# A nanobody against a Bacillaceae DUF1617 family protein

An arginine projected from one helix of the target, a DUF1617 family protein from Bacillaceae, and met an aspartate, a serine and a tyrosine of the starting nanobody. Other helices and a long loop completed the site. Nothing was measured in a laboratory: every structure and outcome here came from computational prediction.

Target sequence: MNVSIKHAYLGQVTSLLFDLALKGKESRHRTRFIKLLTERSQDVEEQRKALAEEHAEKDSDGKPAVENEKYVIVDQQAFHDDYEELLNESFVIDGGDHQEMLKTIKRVLDECDKNFSGQEAVVYDYICEQFEGGDE

Starting nanobody sequence: EVQLVESGGGLVQPGGSLRLSCAASGYTSNIDWMGWYRQAPGKGREFVAAIDSGEYLFYADSVKGRFTISRDNSKNTVYLQMNSLRAEDTAVYYCAARYLGFPRLPYWGQGTQVTVSS

Folding the sequences together gives this model.
């Protein structure tokens, strides 16, 4: 089973799964899955930081200028395009050593009795679709 | 969904200052960025300034150096400090927010009027 999650959804999926009331094996496997998402999210944030530094206003020494300790993005369209590309790339979780965890997460999602509405419902639908496309 | 409430608009003389606030409530997790657009009578909405989830700052060329965007880190509130105001800055100022991933369209507040006149 391989599960593919776009970088743009890592945070929302993490939040959704974190809030589920689970116990035993389901809780342990949910925690392992969230750890993988969080580690990838940290990598994505470092890549965003590098893009921001590339497109930020520079001072006379060629270093990023700051306003109240924050970068000001001057090449905004280029940053937007690069960041959108990064966000549309996917984190692929290969079954391998994760196969039992992924099966547990799929079952948790399939048997979930929590009511989702609004934005959270769209996130739930998204993550369920990613597990439906995953095969053994 | 997120709800956005603007405040701080008003009447000011040229060269004056105003500070706008936008408070976000409701579903605020994973907002990608928050910012300001403005619309003068008879014109389309134009981008003014934004701050994203990574604390990076974006300004329209027409306001850079005069306006400063900031955010309260413990609250979902953004501020727009507007200095050296000109008649051309007269508009309804709208707060906007966008979620990371979806939907791609911004959510809008109701707007606050800023009028710069002598």
């Amino acid at each position: 089973m391989n599960v593919s999650i776009k970088h743009a959804y890592l945070g929302q999926v993490t939040s959704l799964l974190f809030d589920l009331a689970l116990k035993g094996k389901e809780s342990r496997h949910r925690t392992r899955f969230i750890k993988l998402l969080t580690e990838r999210s940290q990598d994505v944030e470092e890549q965003r930081k590098a893009l921001a530094e590339e497109h930020a206003e520079k001072d006379s020494d060629g270093k990023p200028a700051v306003e109240n300790e924050k970068y000001v993005i001057v090449d905004q369209q280029a940053f937007h395009d690069d960041y959108e590309e990064l966000l549309n790339e996917s984190f692929v979780i290969d079954g391998g050593d994760h196969q039992e965890m992924l099966k547990t997460i799929k079952r948790v999602l399939d048997e979930c009795d929590k009511n989702f509405s609004g934005q959270e419902a769209v996130v739930y639908d998204y993550i369920c679709e990613q597990f439906e496309g995953g095969d053994e | 969904e997120v709800q956005l409430v603007e405040s701080g608009g008003g009447l000011v003389q040229p060269g004056g200052s105003l500070r706008l606030s936008c408070a976000a409530s409701g579903y605020t997790s994973n907002i990608d960025w928050m910012g300001w657009y403005r619309q003068a009578p008879g014109k389309g909405r134009e981008f003014v300034a934004a701050i994203d989830s990574g604390e990076y700052l974006f300004y329209a060329d027409s306001v850079k150096g005069r306006f400063t965007i900031s955010r309260d880190n413990s609250k979902n509130t953004v501020y727009l400090q507007m200095n050296s105001l000109r008649a051309e800055d007269t508009a309804v100022y709208y707060c906007a927010a966008r979620y990371l991933g979806f939907p791609r369209l911004p959510y809008w507040g109701q707007g606050t009027q800023v009028t710069v006149s002598s």

Residues were numbered sequentially along each chain, without an antibody scheme. Each variant was made from the incumbent, the best design so far, and compared with it.

## N30->S

N30, in the binder's CDR1, lay against target G11 and Q12. Replacing it with serine brought a predicted gain, and the variant became the incumbent. S30 touched only Q12, while binder D32 gained a salt bridge to the arginine, target R48. The smaller side chain may have let the loop settle more favorably.

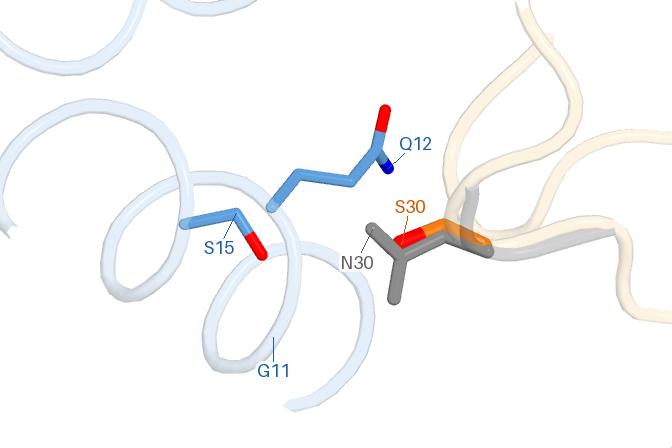
N30->S beside target G11, Q12 and S15, with the old side chain gray, the new one orange and target residues blue. Each close-up shows one of several predicted models, with close polar atoms joined by dashes; the text goes by what most predictions agree on, which may be fewer bonds.

## L100->I

In CDR3, L100 rested on target A8 and L87 and made a backbone hydrogen bond to Q12. With isoleucine the modelled interaction got weaker, so leucine stayed. I100 kept the same contacts, which left the loss unexplained.

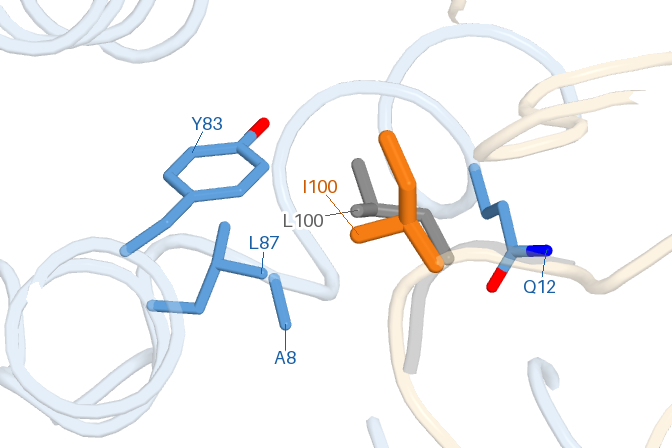
L100->I with target A8, Q12, Y83 and L87.

## Y99->L

The neighboring binder residue, Y99, leaned on target Q119 and was changed to leucine. A large predicted loss followed, and the variant was dropped. L99 hardly reached Q119. Binder W33 and F47 found new contacts, but Y56 left target R48 and binder Y59 lost its bond to target Q76. The ring's reach probably helped set the nanobody's position.

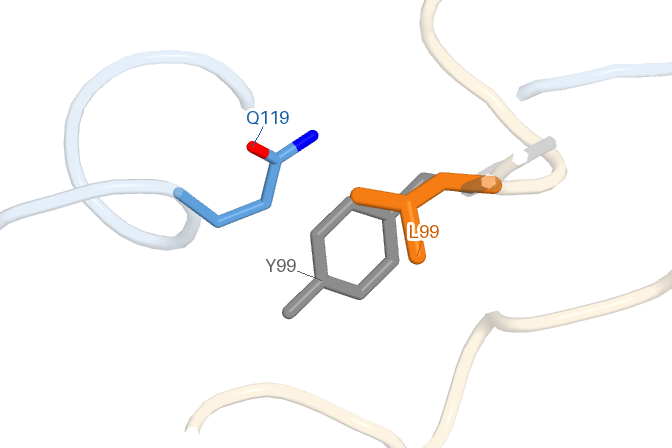
Y99->L beside target Q119.

## L100->V

Valine was next substituted for binder L100, the partner of target A8, Q12 and L87. This variant was predicted to bind much more weakly, and the incumbent stood. V100 retained only L87. Although CDR3 gained contacts elsewhere, binder D32 and S53 both let go of target R48. Valine was perhaps too short to span the nonpolar patch between A8 and L87.

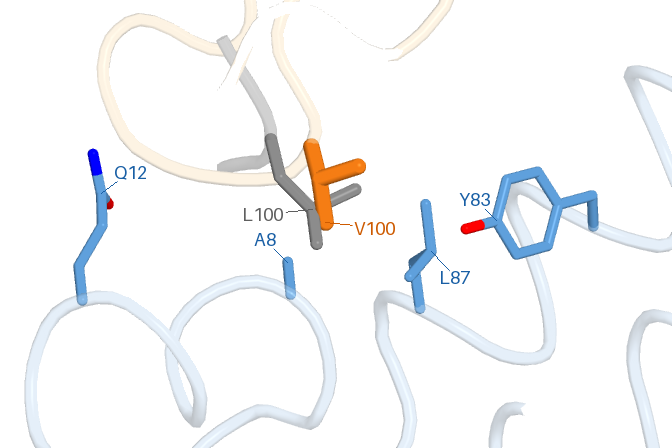
L100->V with target A8, Q12, Y83 and L87.

## D52->N

D52 of CDR2 formed a salt bridge with target R48. Its neutral counterpart, asparagine, gave a predicted loss and was not kept. N52 made a backbone hydrogen bond to target K70 instead. Binder E55 took up a salt bridge with R48, but D32 and S53 lost their bonds to it, suggesting that the charge at position 52 organized the polar groups around the arginine.

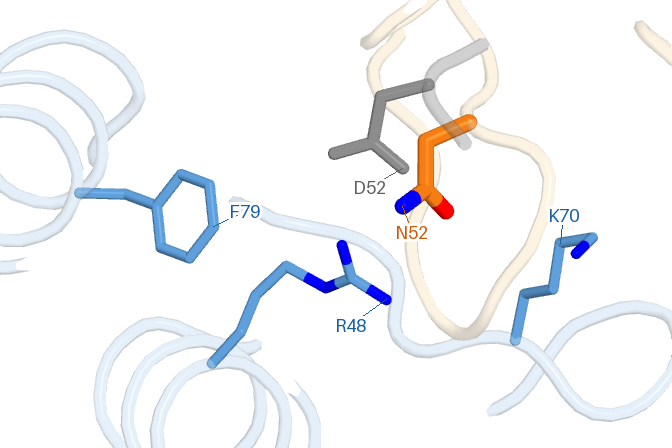
D52->N with target R48, K70 and F79.

## L57->D

Binder L57 lay against target E67, K70 and V72, and its main chain paired with those of Y71 and I73. Substituting aspartate made the modelled interaction far weaker, so leucine remained. No reliable pose emerged. A carboxylate would plausibly be costly to bury against V72 and would be repelled by E67.

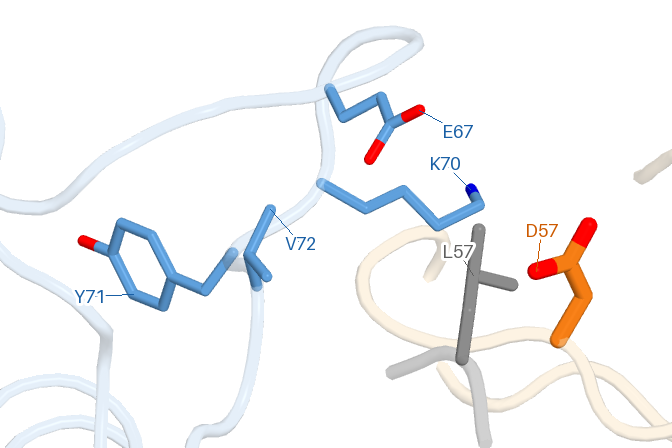
L57->D with target E67, K70, Y71 and V72.

## S30->T, S53->N and F58->Y

Three binder residues changed together: S30, which touched target Q12, became threonine; S53, hydrogen-bonded to target R48, became asparagine; and F58, seated on target I73, Q76 and F79, became tyrosine. The predicted loss was large, and none was retained. The variant could not be placed with confidence. Each substitution added bulk at an existing contact, so crowding was possible, but no single one could be blamed.

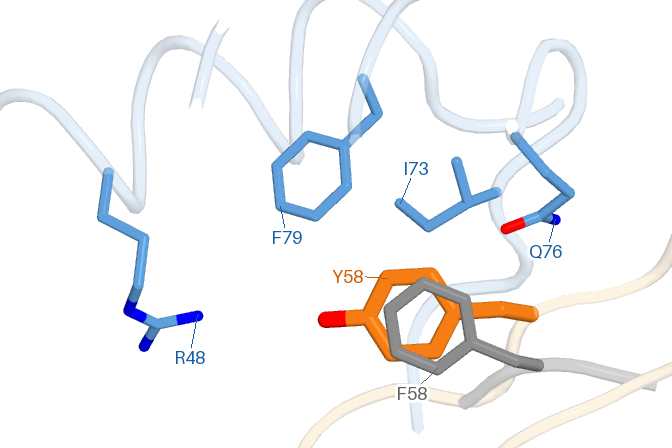
F58->Y with target R48, I73, Q76 and F79.

## Y56->K

The ring of binder Y56 sat among target R48, A52, Y71 and I73. With lysine in its place, the nanobody was predicted to bind far more weakly, and tyrosine stayed. The binding geometry became uncertain. Lysine removed a broad aromatic surface and would have brought a positive charge near R48, either of which could have hurt.

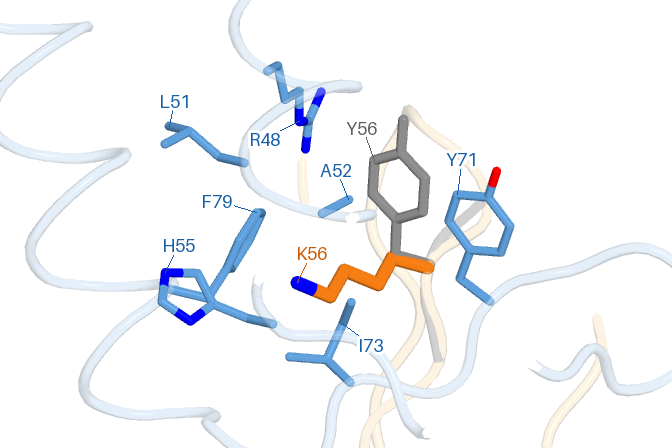
Y56->K laid onto the earlier design's pose, with target residues including R48, A52, Y71 and I73.

## G101->I

G101 in CDR3 only grazed target A8 and Y9. When it became isoleucine, the modelled interaction got stronger, and this variant took over as incumbent. I101 pressed against A8, Y9 and Q12, and binder Y27 gained a hydrogen bond to Q12. Filling the space with a nonpolar side chain apparently outweighed the loss of the binder's D32 salt bridge and L100 backbone bond.

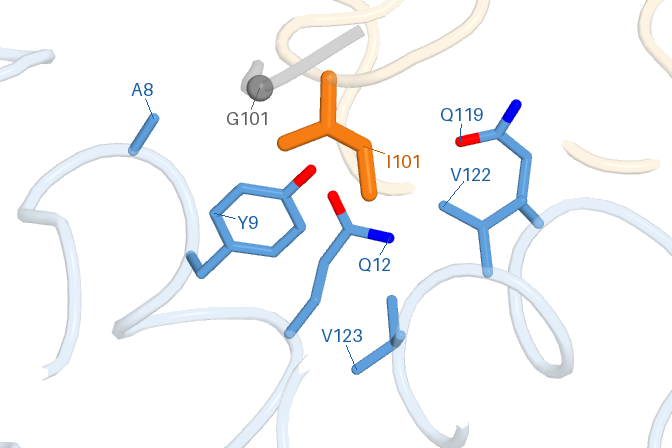
G101->I with target residues including A8, Y9 and Q12.

## G54->S

Another binder glycine, G54 in CDR2, made slight contact with target R48. Serine there caused a large predicted loss and was discarded. S54 hydrogen-bonded to target E45 and R48, while binder Y27 lost contact with target E120. These contacts did not readily explain the result; the turn may have needed a backbone shape that glycine adopts most easily.

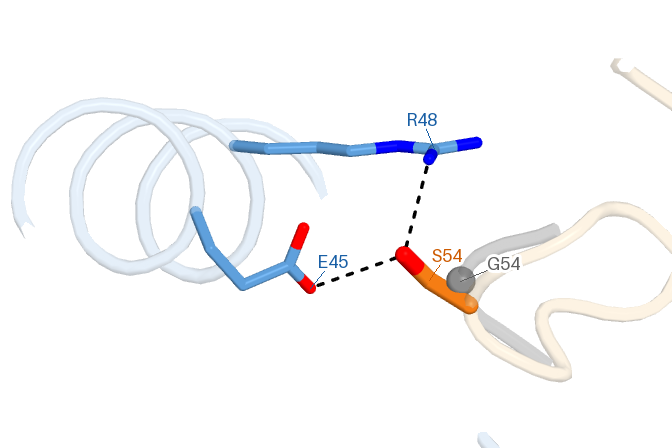
G54->S beside target E45 and R48.

## S29->T, S30->G and L100->I

In the incumbent, S29 had no stable target contact, S30 touched and hydrogen-bonded to target Q12, and L100 rested on target A8 and L87. They became threonine, glycine and isoleucine, respectively. The variant was predicted to bind more tightly, and all three substitutions were carried forward.

T29 brushed target Q12 and S15, G30 scarcely met Q12, and I100 kept leucine's partners. Binder D32 regained its bridge to target R48 and binder F102 reached target Q119, although I101 drew away from Q12. Since L100->I alone had been a predicted loss, either the CDR1 substitutions outweighed it or its effect differed beside I101.

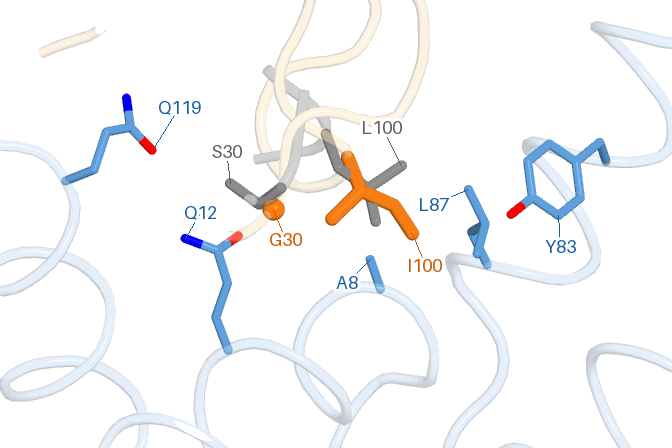
L100->I and S30->G with target A8, Q12, Y83, L87 and Q119.

## G54->T, Y56->L and Y99->F

Threonine replaced binder G54, at the edge of target R48; leucine replaced Y56, which lay among target R48, A52, Y71 and I73; and phenylalanine replaced Y99, on target Q119. The modelled interaction got much weaker, leaving the incumbent in place.

T54 hydrogen-bonded to R48, while binder S53 ceased to. L56 lost R48 but reached target F79, and F99 kept Q119. Earlier results at positions 54 and 56 made CDR2 a likely source of the loss, though this variant did not isolate it.

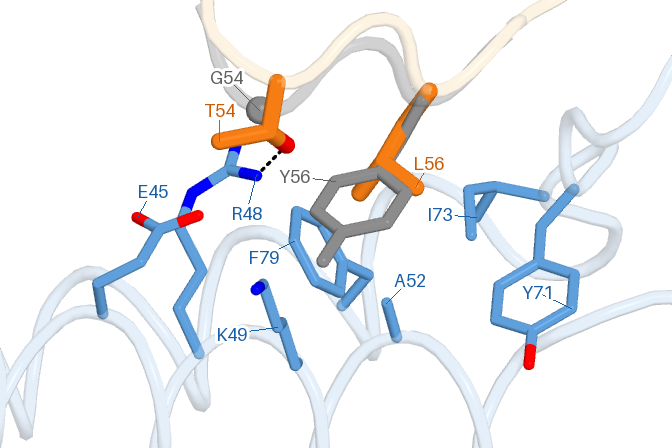
Y56->L and G54->T with target residues including R48, A52, Y71, I73 and F79.

## Y27->F, G30->A and Y56->D

Binder Y27 hydrogen-bonded to target Q12 and lay on Q119 and E120. It became phenylalanine, while G30, just within reach of Q12, became alanine, and Y56, between target R48 and the loop, became aspartate. The combination was rejected after a large predicted loss.

F27 held no lasting contact, and A30 only skimmed Q12. D56 kept target I73 and formed a salt bridge with R48, but binder D32, D52 and S53 all lost their bonds to that arginine. The new ion pair may have displaced a better network, although the effects could not be separated.

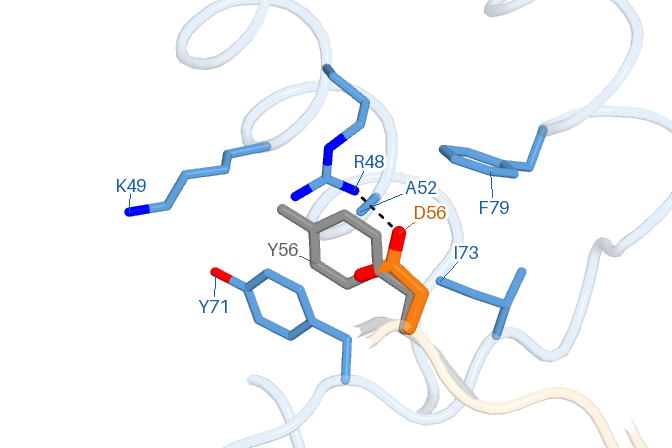
Y56->D with target residues including R48, A52, Y71 and I73.

## G30->N, Y99->L and I101->E

This variant put asparagine at binder G30, near target Q12; leucine at Y99, which touched target Q119; and glutamate at I101, which covered target A8 and Y9. It was predicted to bind far more weakly and was set aside. There was no trustworthy pose to inspect. Y99->L had already been costly alone, and a charge on the largely nonpolar patch may have added to the damage.

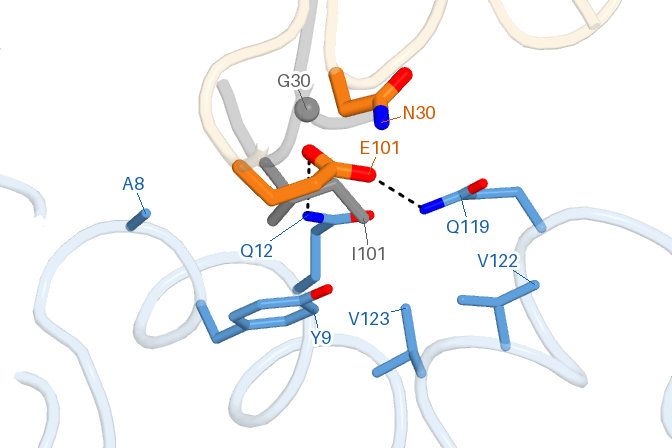
I101->E and G30->N with target residues including A8, Y9, Q12 and Q119.

## G30->L

Binder G30, in marginal contact with target Q12, was changed to leucine on its own. The result was a large predicted loss, so glycine stayed. L30 lay against target G11 and Q12, but binder Y27 lost its hydrogen bond to Q12, and I100 came off target A8. The bulky side chain probably propped the surrounding loops away from the helix.

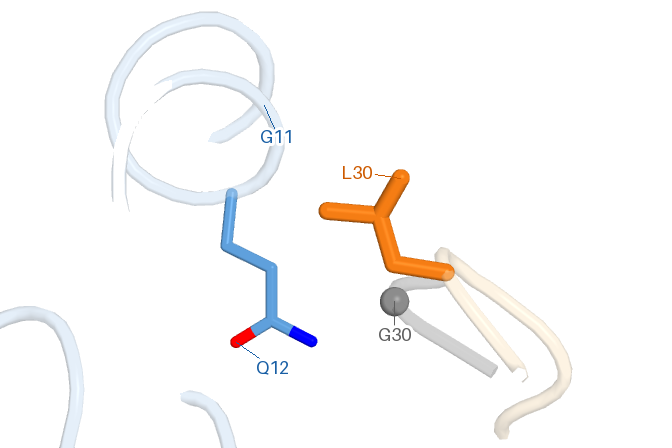
G30->L beside target G11 and Q12.

## Y59->H

Y59 in CDR2 rested on target E67 and V72, hydrogen-bonded to E67, and made a backbone hydrogen bond to Q76. Histidine greatly weakened the modelled interaction and was not adopted. Only the backbone bond survived, presumably because the smaller ring could neither cover V72 nor reach E67 as the tyrosine had.

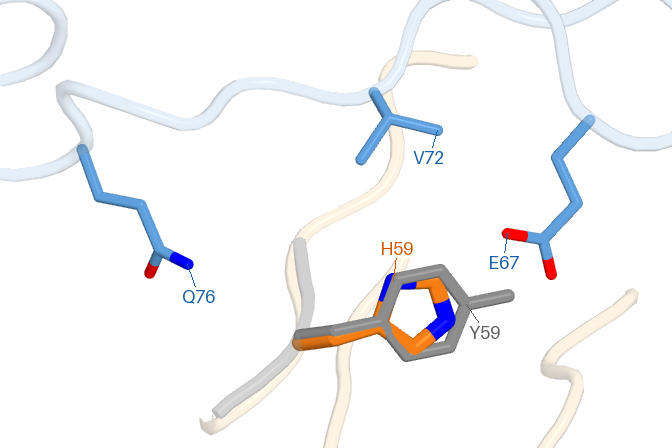
Y59->H with target E67, V72 and Q76.

## Y107->K

At the end of CDR3, Y107 hydrogen-bonded to target Q119. Substituting lysine left predicted binding about unchanged, and the incumbent was retained. K107 found no steady partner, which suggested that the hydrogen bond had contributed little.

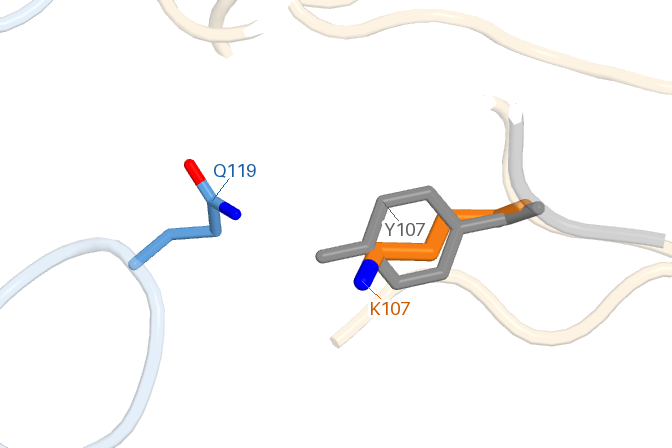
Y107->K beside target Q119.

## The resulting design

The best design overall was the incumbent carrying S29->T, N30->G, L100->I and G101->I relative to the start. It was predicted to bind far more tightly than the starting nanobody, and its interface was modelled with confidence.

Final nanobody sequence: EVQLVESGGGLVQPGGSLRLSCAASGYTTGIDWMGWYRQAPGKGREFVAAIDSGEYLFYADSVKGRFTISRDNSKNTVYLQMNSLRAEDTAVYYCAARYIIFPRLPYWGQGTQVTVSS

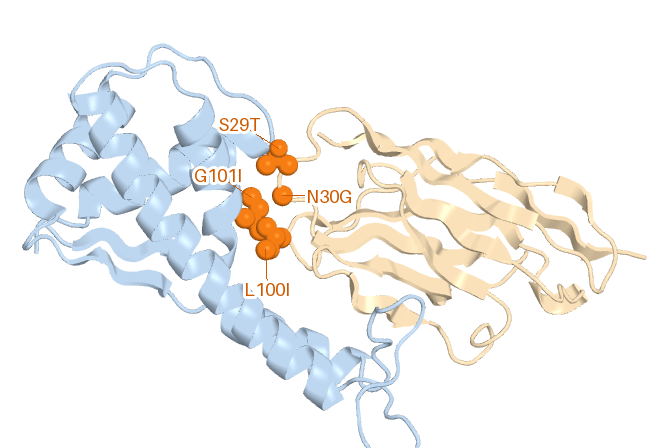
The whole final complex, with the target pale blue, the binder pale orange and side chains that differ from the start as orange spheres.

## What this target wanted from a binder

The predictions favored leaving CDR2 intact. Around target R48, they preferred an acid at binder position 52, glycine at 54 and tyrosine at 56, accompanied by D32 and S53. Along the target loop, they favored nonpolar L57, with its backbone pairing, and the long, hydrogen-bonding Y59. Binder F58 added aromatic contact but was never changed alone.

On the helical side of the site, the predictions favored a ring at binder position 99 against target Q119, a leucine-sized nonpolar residue at 100 spanning target A8 and L87, and isoleucine at 101 over target A8 and Y9. Binder position 30 did best when small, probably leaving Y27 free to reach target Q12, while position 107 tolerated lysine.

The substitutions to avoid were charges at binder positions 56 and 57, bulk at 30, and shorter side chains at 59, 99 and 100. Fresh bonds to target R48 were no assurance of a predicted gain: the variants that made them from positions 54 and 56 were all predicted to bind much more weakly.